# Mutating a minibinder against gluconokinase

The target was bacterial gluconokinase.

Target sequence: MTTQAQDGNKGTAWVVMGVSGCGKTSIGERLAAALGVPFIEGDAFHSQANIAKMTAGIALTDDDRRDWLLTLRDKLATREGGAVLSCSSLKRAYRDLLRSAGGDVRFAHLAGERGLLLERVSNRPGHYMPPSLLDSQLDTLEPLQPDEAGITLDIRDTQEQLVAQILASARS

Starting binder: MRPLSPTQRMHLEIYAKAVRALMARGRGDIRAAAREALAMHVELDTLAEDFSEEEIIEMLERRLRSQ

Computed backbone of the complex, before any changes:
Amino acid sequence: MTTQAQDGNKGTAWVVMGVSGCGKTSIGERLAAALGVPFIEGDAFHSQANIAKMTAGIALTDDDRRDWLLTLRDKLATREGGAVLSCSSLKRAYRDLLRSAGGDVRFAHLAGERGLLLERVSNRPGHYMPPSLLDSQLDTLEPLQPDEAGITLDIRDTQEQLVAQILASARS
Amino acid sequence: MRPLSPTQRMHLEIYAKAVRALMARGRGDIRAAAREALAMHVELDTLAEDFSEEEIIEMLERRLRSQ
Repeated sequence: MTTQAQDGNKGTAWVVMGVSGCGKTSIGERLAAALGVPFIEGDAFHSQANIAKMTAGIALTDDDRRDWLLTLRDKLATREGGAVLSCSSLKRAYRDLLRSAGGDVRFAHLAGERGLLLERVSNRPGHYMPPSLLDSQLDTLEPLQPDEAGITLDIRDTQEQLVAQILASARS
Repeated sequence: MRPLSPTQRMHLEIYAKAVRALMARGRGDIRAAAREALAMHVELDTLAEDFSEEEIIEMLERRLRSQ
């Protein structure tokens, strides 16, 4: 049995990142289909231990989150021919952990102004409470830095335009 | 209402159990506990792709009251 391929032969891994409601899953699925590579829904891979904490109404710690991110990193590390991952990836430390999967790992940040993001989260009939959760995530968010491979996109663009911009950025 | 994906269904189940646990610990009624669970588990945000916070709370209320 051969060991899994490592650096140098992996296709590009794209991580579609952003705060809740930005479109990570929708854009991730479209991008993966356009590239002909697997889509990995990051929120599907919490450990049984983390699920037990969450079902008991207990907040995950930073160590618990690290275990989840390590699992996602390992899925990227074993890719063949590329992959697209959805993961909020709000802090650079989280992105560095995912980047340690090796090869060409890039981030597509689906960014929007607070007002537009609030509209997407709150824009339904019968809404009683504005979602203060978005403010917590925006406070946590560390935008992509200039030395990080990837692209920041504006969620006012259509899904088709967002995917096209991501694909165009990869041709450099 | 559109069908839930497998991941969205799993997240709804996790939230429903978290709400019961929070209520059992005196953390409010269904709606208050639901808001706390949603704020606590930001890593479970696939429902927010398709549903507002109020719609998610209504789904949780319906599920918990039917039991």

Every structure and binding outcome here was computed, and none was measured.

## Trial 1

Binder Leu22 to Gln in helix 1 was combined with His41 to Val and Asp45 to Leu in the loop after helix 2. Leu22 had touched target Gly57, His41 had hydrogen-bonded to the target's Met54 backbone, and Asp45 had paired with target Lys24. Predicted binding showed a large loss relative to the starting design, which remained the parent sequence. No reliable complex emerged, possibly because valine and leucine cannot make those polar side-chain bonds.

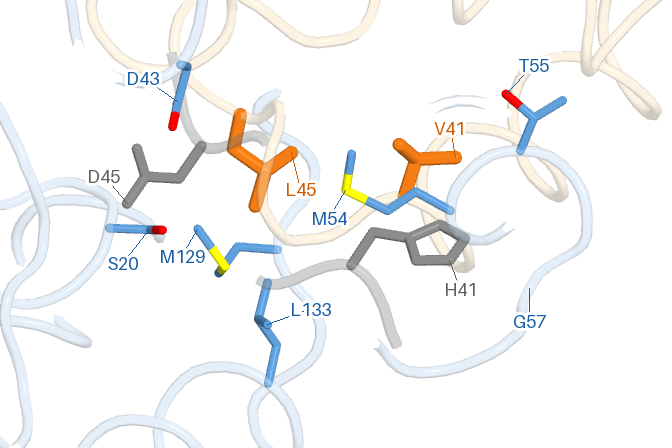
Asp45 to Leu and His41 to Val near target Ser20, Asp43 and Met54, with old side chains gray, new ones orange and target residues blue. Each close-up shows one of several predicted models, with close polar atoms joined by dashes; the text follows the consensus of the predictions, so the two can differ.

## Trial 2

His11 to Asn in helix 1 came with Ala39 to Glu in helix 2. His11 had bonded to the backbone of target Asp43, and Ala39 had rested against target Leu133. The mutant's predicted binding was enhanced, and it became the parent sequence. Asn11 hydrogen-bonded to target Asp43 and Glu39 to target Ser132. Either well-matched polar pair could have helped.

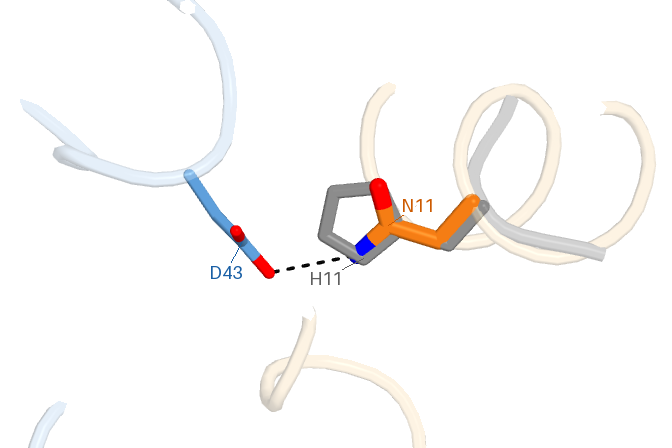
His11 to Asn beside target Asp43.

## Trial 3

The mutations were Thr7 to Val in helix 1, Leu38 to Ile in helix 2 and Thr46 to Ala in the loop. Both threonines had touched target Glu41 and Asp43, while Leu38 had grazed target Leu133. With these made, the binder was expected to grip more tightly than the parent sequence, and all were kept. Val7 also reached target Ala44, plausibly a useful nonpolar contact. Ala46 retained a backbone bond to target Asp43, suggesting the hydroxyl was dispensable.

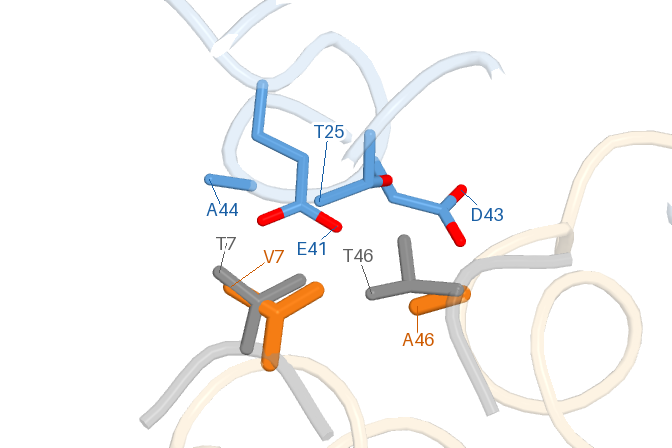
Thr7 to Val and Thr46 to Ala near target Glu41, Asp43 and Ala44.

## Trial 4

Ile38 to Phe came with Glu53 to Val in helix 3. Ile38 had skimmed target Leu133, and Glu53 had bonded to that residue's backbone. The computed result was a loss in binding, so the parent sequence stayed. Phe38 met target Leu133 more fully, and Val53 contacted target Val121 and Met129. These additions may not have repaid the lost glutamate bond.

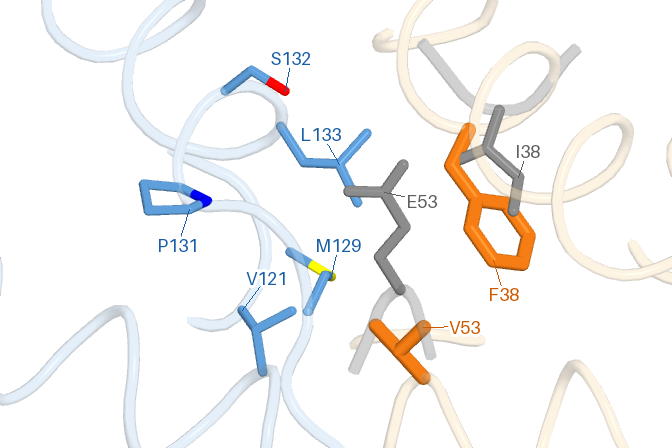
Glu53 to Val and Ile38 to Phe near target Val121, Met129 and Leu133.

## Trial 5

The loop received Glu43 to Lys, Ala46 to Lys and Glu49 to Leu. The glutamates had formed salt bridges with target Arg65 and Lys24, respectively, and Ala46 had adjoined target Asp43. Modelled binding was greatly diminished, and the mutant was discarded. It could not be placed reliably, perhaps because both salt bridges were removed and Lys43 would face a like charge.

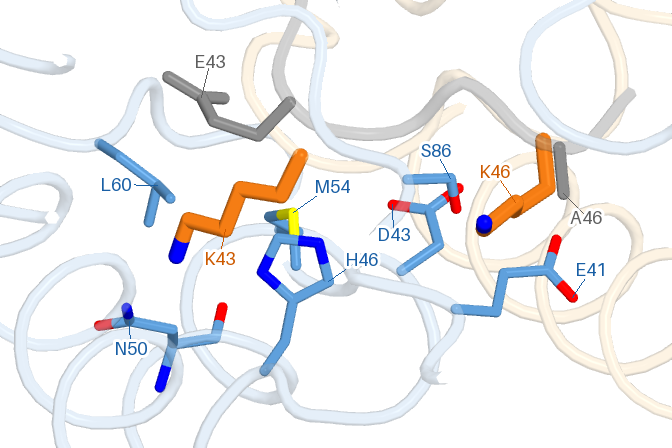
Glu43 to Lys and Ala46 to Lys overlaid on the parent pose near target Glu41, Asp43 and His46.

## Trial 6

Glu43 to Asp, Leu44 to Val and Asp45 to Glu altered side-chain lengths in the loop. The old residues had engaged target Arg65, Met54, and Ser20 with Lys24, respectively. The binder was predicted to hold more loosely than the parent sequence, which was retained. The salt bridges survived, but Glu45 bonded to target Ser88 instead of Ser20 and lay near the negative target Asp43, a possible cost of its length. Binder Asn11 also lost its bond.

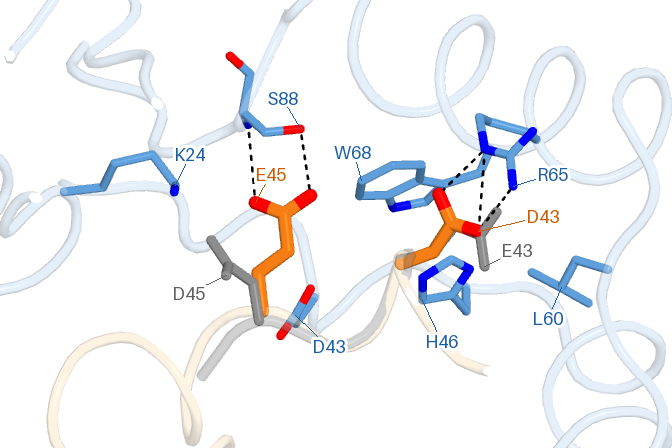
Glu43 to Asp and Asp45 to Glu near target Lys24, Asp43, Arg65 and Ser88.

## Trial 7

This trial combined Asn11 to Lys, Lys17 to Leu, Met40 to Phe and Ala48 to Thr. Asn11 had bonded to target Asp43, Lys17 had touched target Thr55, and Met40 had lain along target Gly57 to Ala59. Loop residue Ala48 had made only glancing contacts. Predicted binding fell far below that of the parent sequence, which stayed. No dependable pose remained to explain why, though a rigid ring may fit poorly where flexible methionine lay.

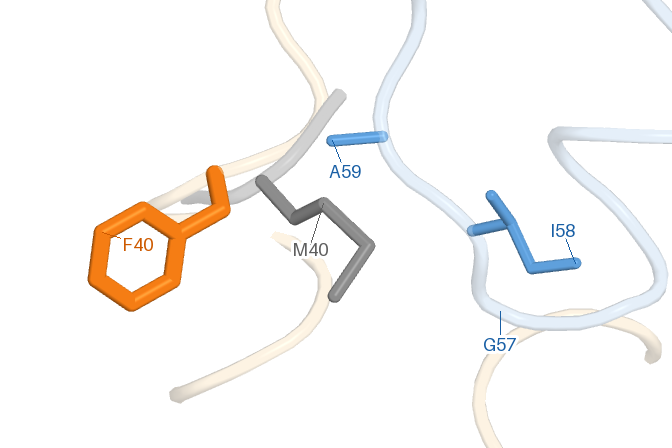
Met40 to Phe overlaid on the parent pose beside target Gly57, Ile58 and Ala59.

## Trial 8

Glu49 to Asp was paired with Glu53 to Arg. Glu49 had bonded to the backbone of target Gly21, Gly23 and Lys24, and Glu53 to that of target Leu133. Computed binding was diminished, and neither mutation was kept. Asp49 retained the salt bridge to target Lys24 but missed Gly23, while Arg53 lost the bond to target Leu133. Glutamate's reach may suit this glycine-rich loop, where backbone NH groups can cradle a carboxylate.

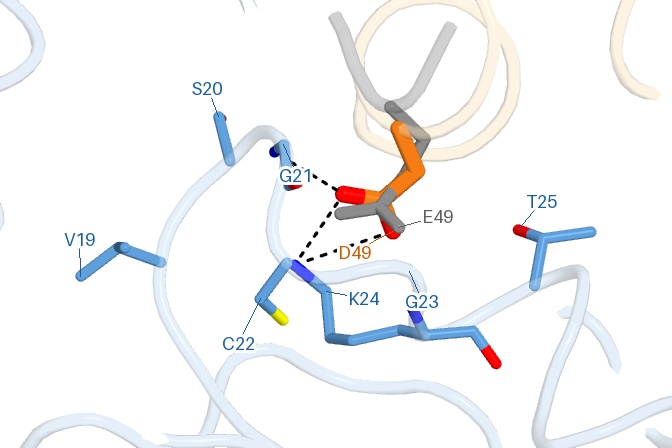
Glu49 to Asp beside target Gly21, Gly23 and Lys24.

## Trial 9

The mutations were Val42 to Ile, Leu44 to Met, Glu49 to Ser and Glu53 to Asp. Val42 and Glu53 had contacted target Leu133, Leu44 target Met54, and Glu49 the target's glycine-rich loop. The expected grip was far looser, leaving the parent sequence in place. Ser49 bonded only to target Thr25, Ile42 shifted to target Gln137, and helix 1 lost contacts with target Thr55. Removing the charge at binder position 49 probably contributed.

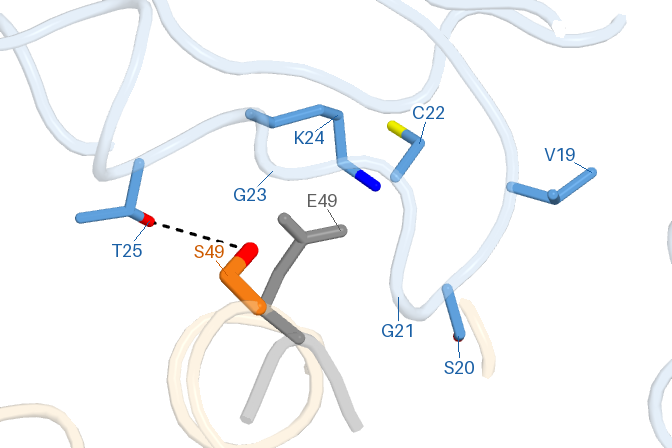
Glu49 to Ser beside target Gly21 to Thr25.

## Trial 10

Ala18 to Ile and Ala21 to Tyr in helix 1 joined Asp45 to His and Glu53 to Leu. The alanines had sat against target Thr55 and Ala56, Asp45 had bound target Ser20 and Lys24, and Glu53 target Leu133. The prediction was a large loss in binding, and the parent sequence stayed. No trustworthy complex formed; crowding along helix 1 and the missing acids were both plausible causes.

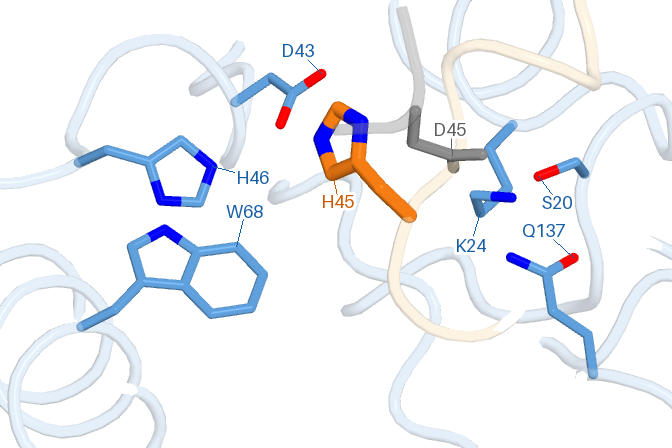
Asp45 to His overlaid on the parent pose near target Ser20, Lys24 and Asp43.

## Trial 11

Ile14 to Met and Ala18 to Leu came with Phe51 to Met and Glu53 to Lys. Ile14 had nestled among target Ile51, Met54 and Thr55, with Ala18 also against Thr55. Loop residue Phe51 had no consistent partner, and Glu53 had bonded to target Leu133. Predicted binding was sharply diminished, and the mutant was dropped. Its placement was uncertain, but leucine may have been too large where the helices met.

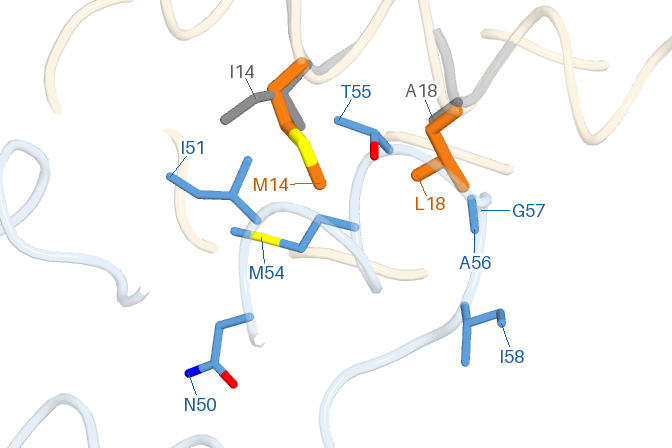
Ile14 to Met and Ala18 to Leu overlaid on the parent pose near target Ile51, Met54 and Thr55.

## Trial 12

Arg25 to Gln in helix 1 accompanied Glu43 to Asp and Glu49 to Phe. Arg25 had bonded to the backbone of target Ala56 and Gly57, while the glutamates had paired with target Arg65 and Lys24. The binder was modelled to grip far more loosely, so the parent sequence remained. Asp43 kept its salt bridge, but Gln25 only brushed target Ala56, and Phe49 lay against target Gly23 and Ser26 without bonding. The lost polar anchors were the likely cost.

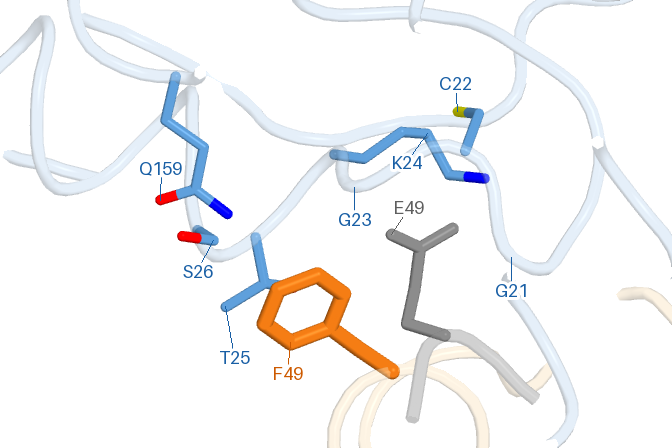
Glu49 to Phe beside target Gly23, Lys24 and Ser26.

## Trial 13

This trial made Val7 to Ile, Arg25 to Asn, Glu43 to Lys and Ala48 to Pro. Val7 had touched target Glu41, Asp43 and Ala44, Arg25 the target's Ala56 and Gly57, and Glu43 target Arg65. Ala48 had scarcely reached the target. Computed binding showed a large loss, and nothing was carried forward. As in trial 5, a mutant carrying Lys43 had no reliable placement, consistent with repulsion from target Arg65.

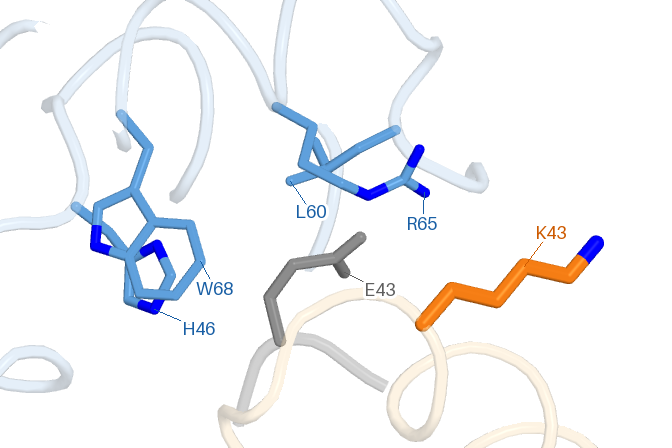
Glu43 to Lys overlaid on the parent pose near target His46, Leu60, Arg65 and Trp68.

## Trial 14

Lys17 to Arg and Ala18 to Ser joined Glu43 to Asp and, in helix 3, Leu60 to Ile. The first pair had touched target Thr55, Glu43 had engaged target His46, Leu60, Arg65 and Trp68, and binder Leu60 had no steady partner. Predicted binding was enhanced, making this the parent sequence. Ser18 added a hydrogen bond to the target's Met54 backbone, plausibly helping without much bulk. Asp43 kept the salt bridge but left target Trp68, and binder Ser52 and Glu55 gained bonds to target Val121 and Asn123. Glu43 to Asp had also appeared in losing mutants, so its contribution was unclear.

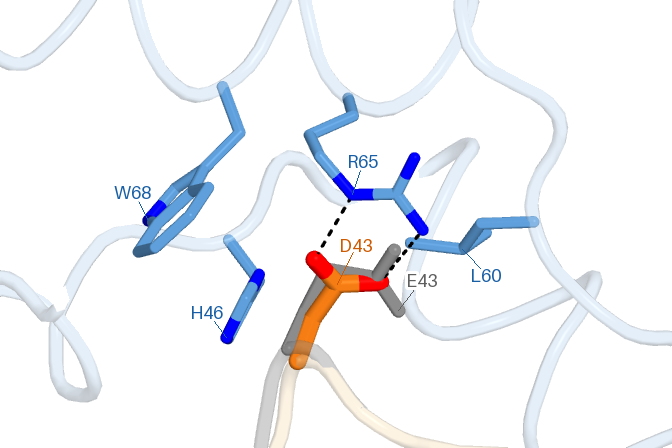
Glu43 to Asp near target His46, Leu60, Arg65 and Trp68.

## Trial 15

The mutations were Glu39 to Ser, Met40 to Tyr, Asp43 to Val and Ala46 to Arg. The old residues had contacted target Ser132, Gly57 to Ala59, Arg65 and Asp43, respectively. The expected grip was much looser than that of the parent sequence, which stayed. No credible pose emerged, possibly because a salt bridge vanished while bulky residues entered close quarters.

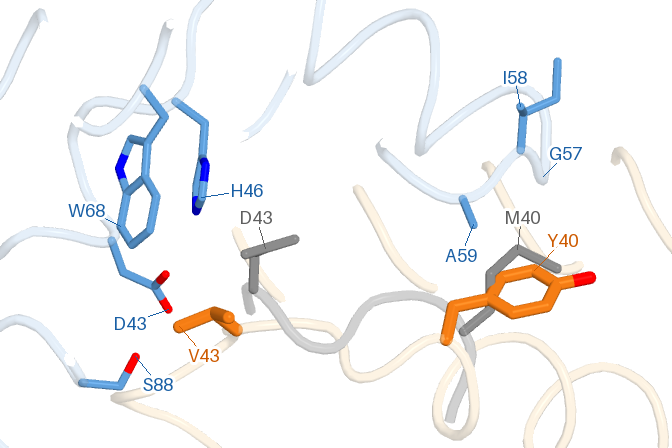
Met40 to Tyr and Asp43 to Val overlaid on the parent pose near target His46, Gly57 to Ala59 and Trp68.

## Trial 16

Ile14 to Phe and Ser18 to Ala came with Glu54 to Asp and Glu55 to Ala in helix 3. Ile14 and Ser18 had engaged target Met54 and Thr55, Glu54 had paired with target Arg124, and Glu55 had bonded to target Asn123. The predicted result was a large loss in binding, and the parent sequence stood. Phe14 kept the same neighbors, but the other substitutions each gave up a polar bond, which together may explain the decline.

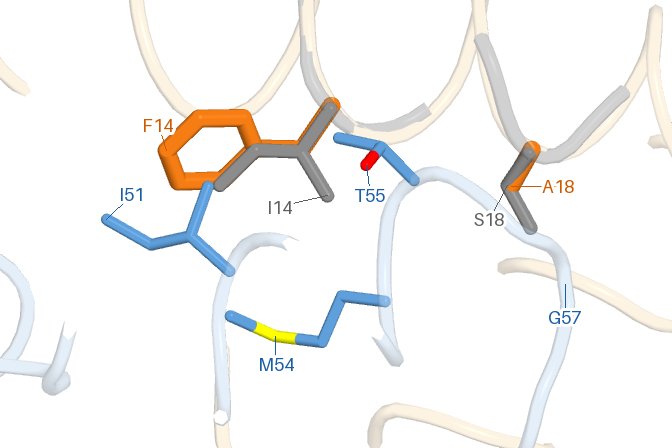
Ile14 to Phe and Ser18 to Ala near target Ile51, Met54 and Thr55.

## Trial 17

Ala21 to Leu, Leu44 to Val and Ala48 to Met were combined. Ala21 had touched target Ala56, Leu44 had met target Met54, and Ala48 had grazed target Ser20, Gly21 and Val121. Modelled binding was greatly diminished, and the mutant was set aside. Met48 settled against target Ser20, Val121 and Leu133, but helix 1 lost contacts at Ile14, Ser18 and Leu22. Added bulk may have pushed it out of position.

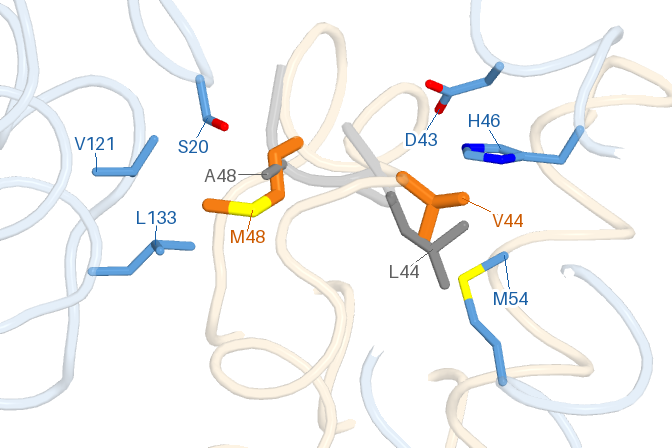
Ala48 to Met and Leu44 to Val near target Ser20, Met54, Val121 and Leu133.

## Trial 18

Val7 to Pro accompanied Leu44 to Ile and Asp45 to Ser. Val7 had touched target Glu41, Asp43 and Ala44, Leu44 target Met54, and Asp45 target Ser20 and Lys24. The binder was predicted to hold more loosely, so the parent sequence was kept. Ile44 still met target Met54, but Pro7 reached only target Glu41, and Ser45 retained just a backbone bond to target Asp43. The lost salt bridge probably mattered.

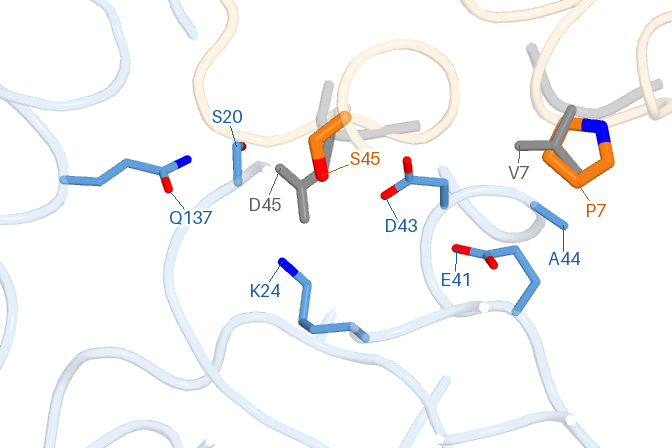
Asp45 to Ser and Val7 to Pro near target Ser20, Lys24, Glu41 and Ala44.

## What the predictions favor

The best design came from trial 14 and carried the mutations of trials 2, 3 and 14. Its modelled interface was confident, and it was predicted to bind far better than the start.

Final binder: MRPLSPVQRMNLEIYARSVRALMARGRGDIRAAAREAIEMHVDLDALAEDFSEEEIIEMIERRLRSQ

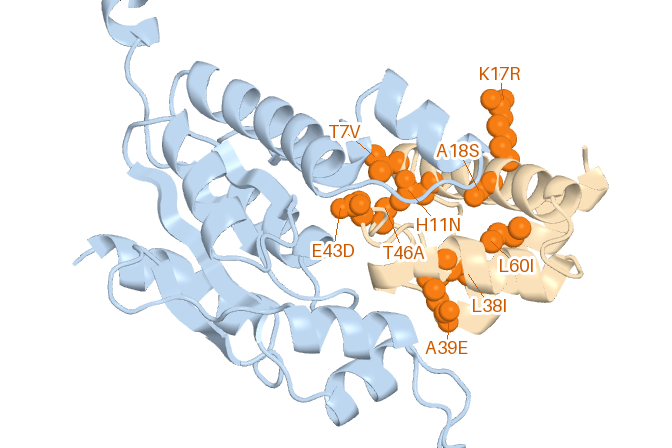
The final complex, with the target pale blue, the binder pale orange and side chains differing from the start as orange spheres.

Because mutations came in groups, each residue preference is an inference. The predictions favor an acidic binder loop: Asp or Glu at 43 facing target Arg65, Asp45 at target Ser20 and Lys24, and Glu49 reaching into the target's glycine-rich loop. Further polar support comes from binder Asn11, Glu39, Glu54 and Glu55, facing target Asp43, Ser132, Arg124 and Asn123, respectively.

Along the target's Ile51 to Ala59 stretch, they favor nonpolar binder Ile14, Met40 and Leu44, small Ser18 and Ala21, and backbone hydrogen bonds from Arg25 and His41. Compact Val7 and Ala46 suit the patch around target Asp43. They disfavor removing or reversing the loop's negative charges, shortening Arg25 or Glu49, replacing Glu53, and adding bulk at binder positions 18, 21, 40, 46 or 48.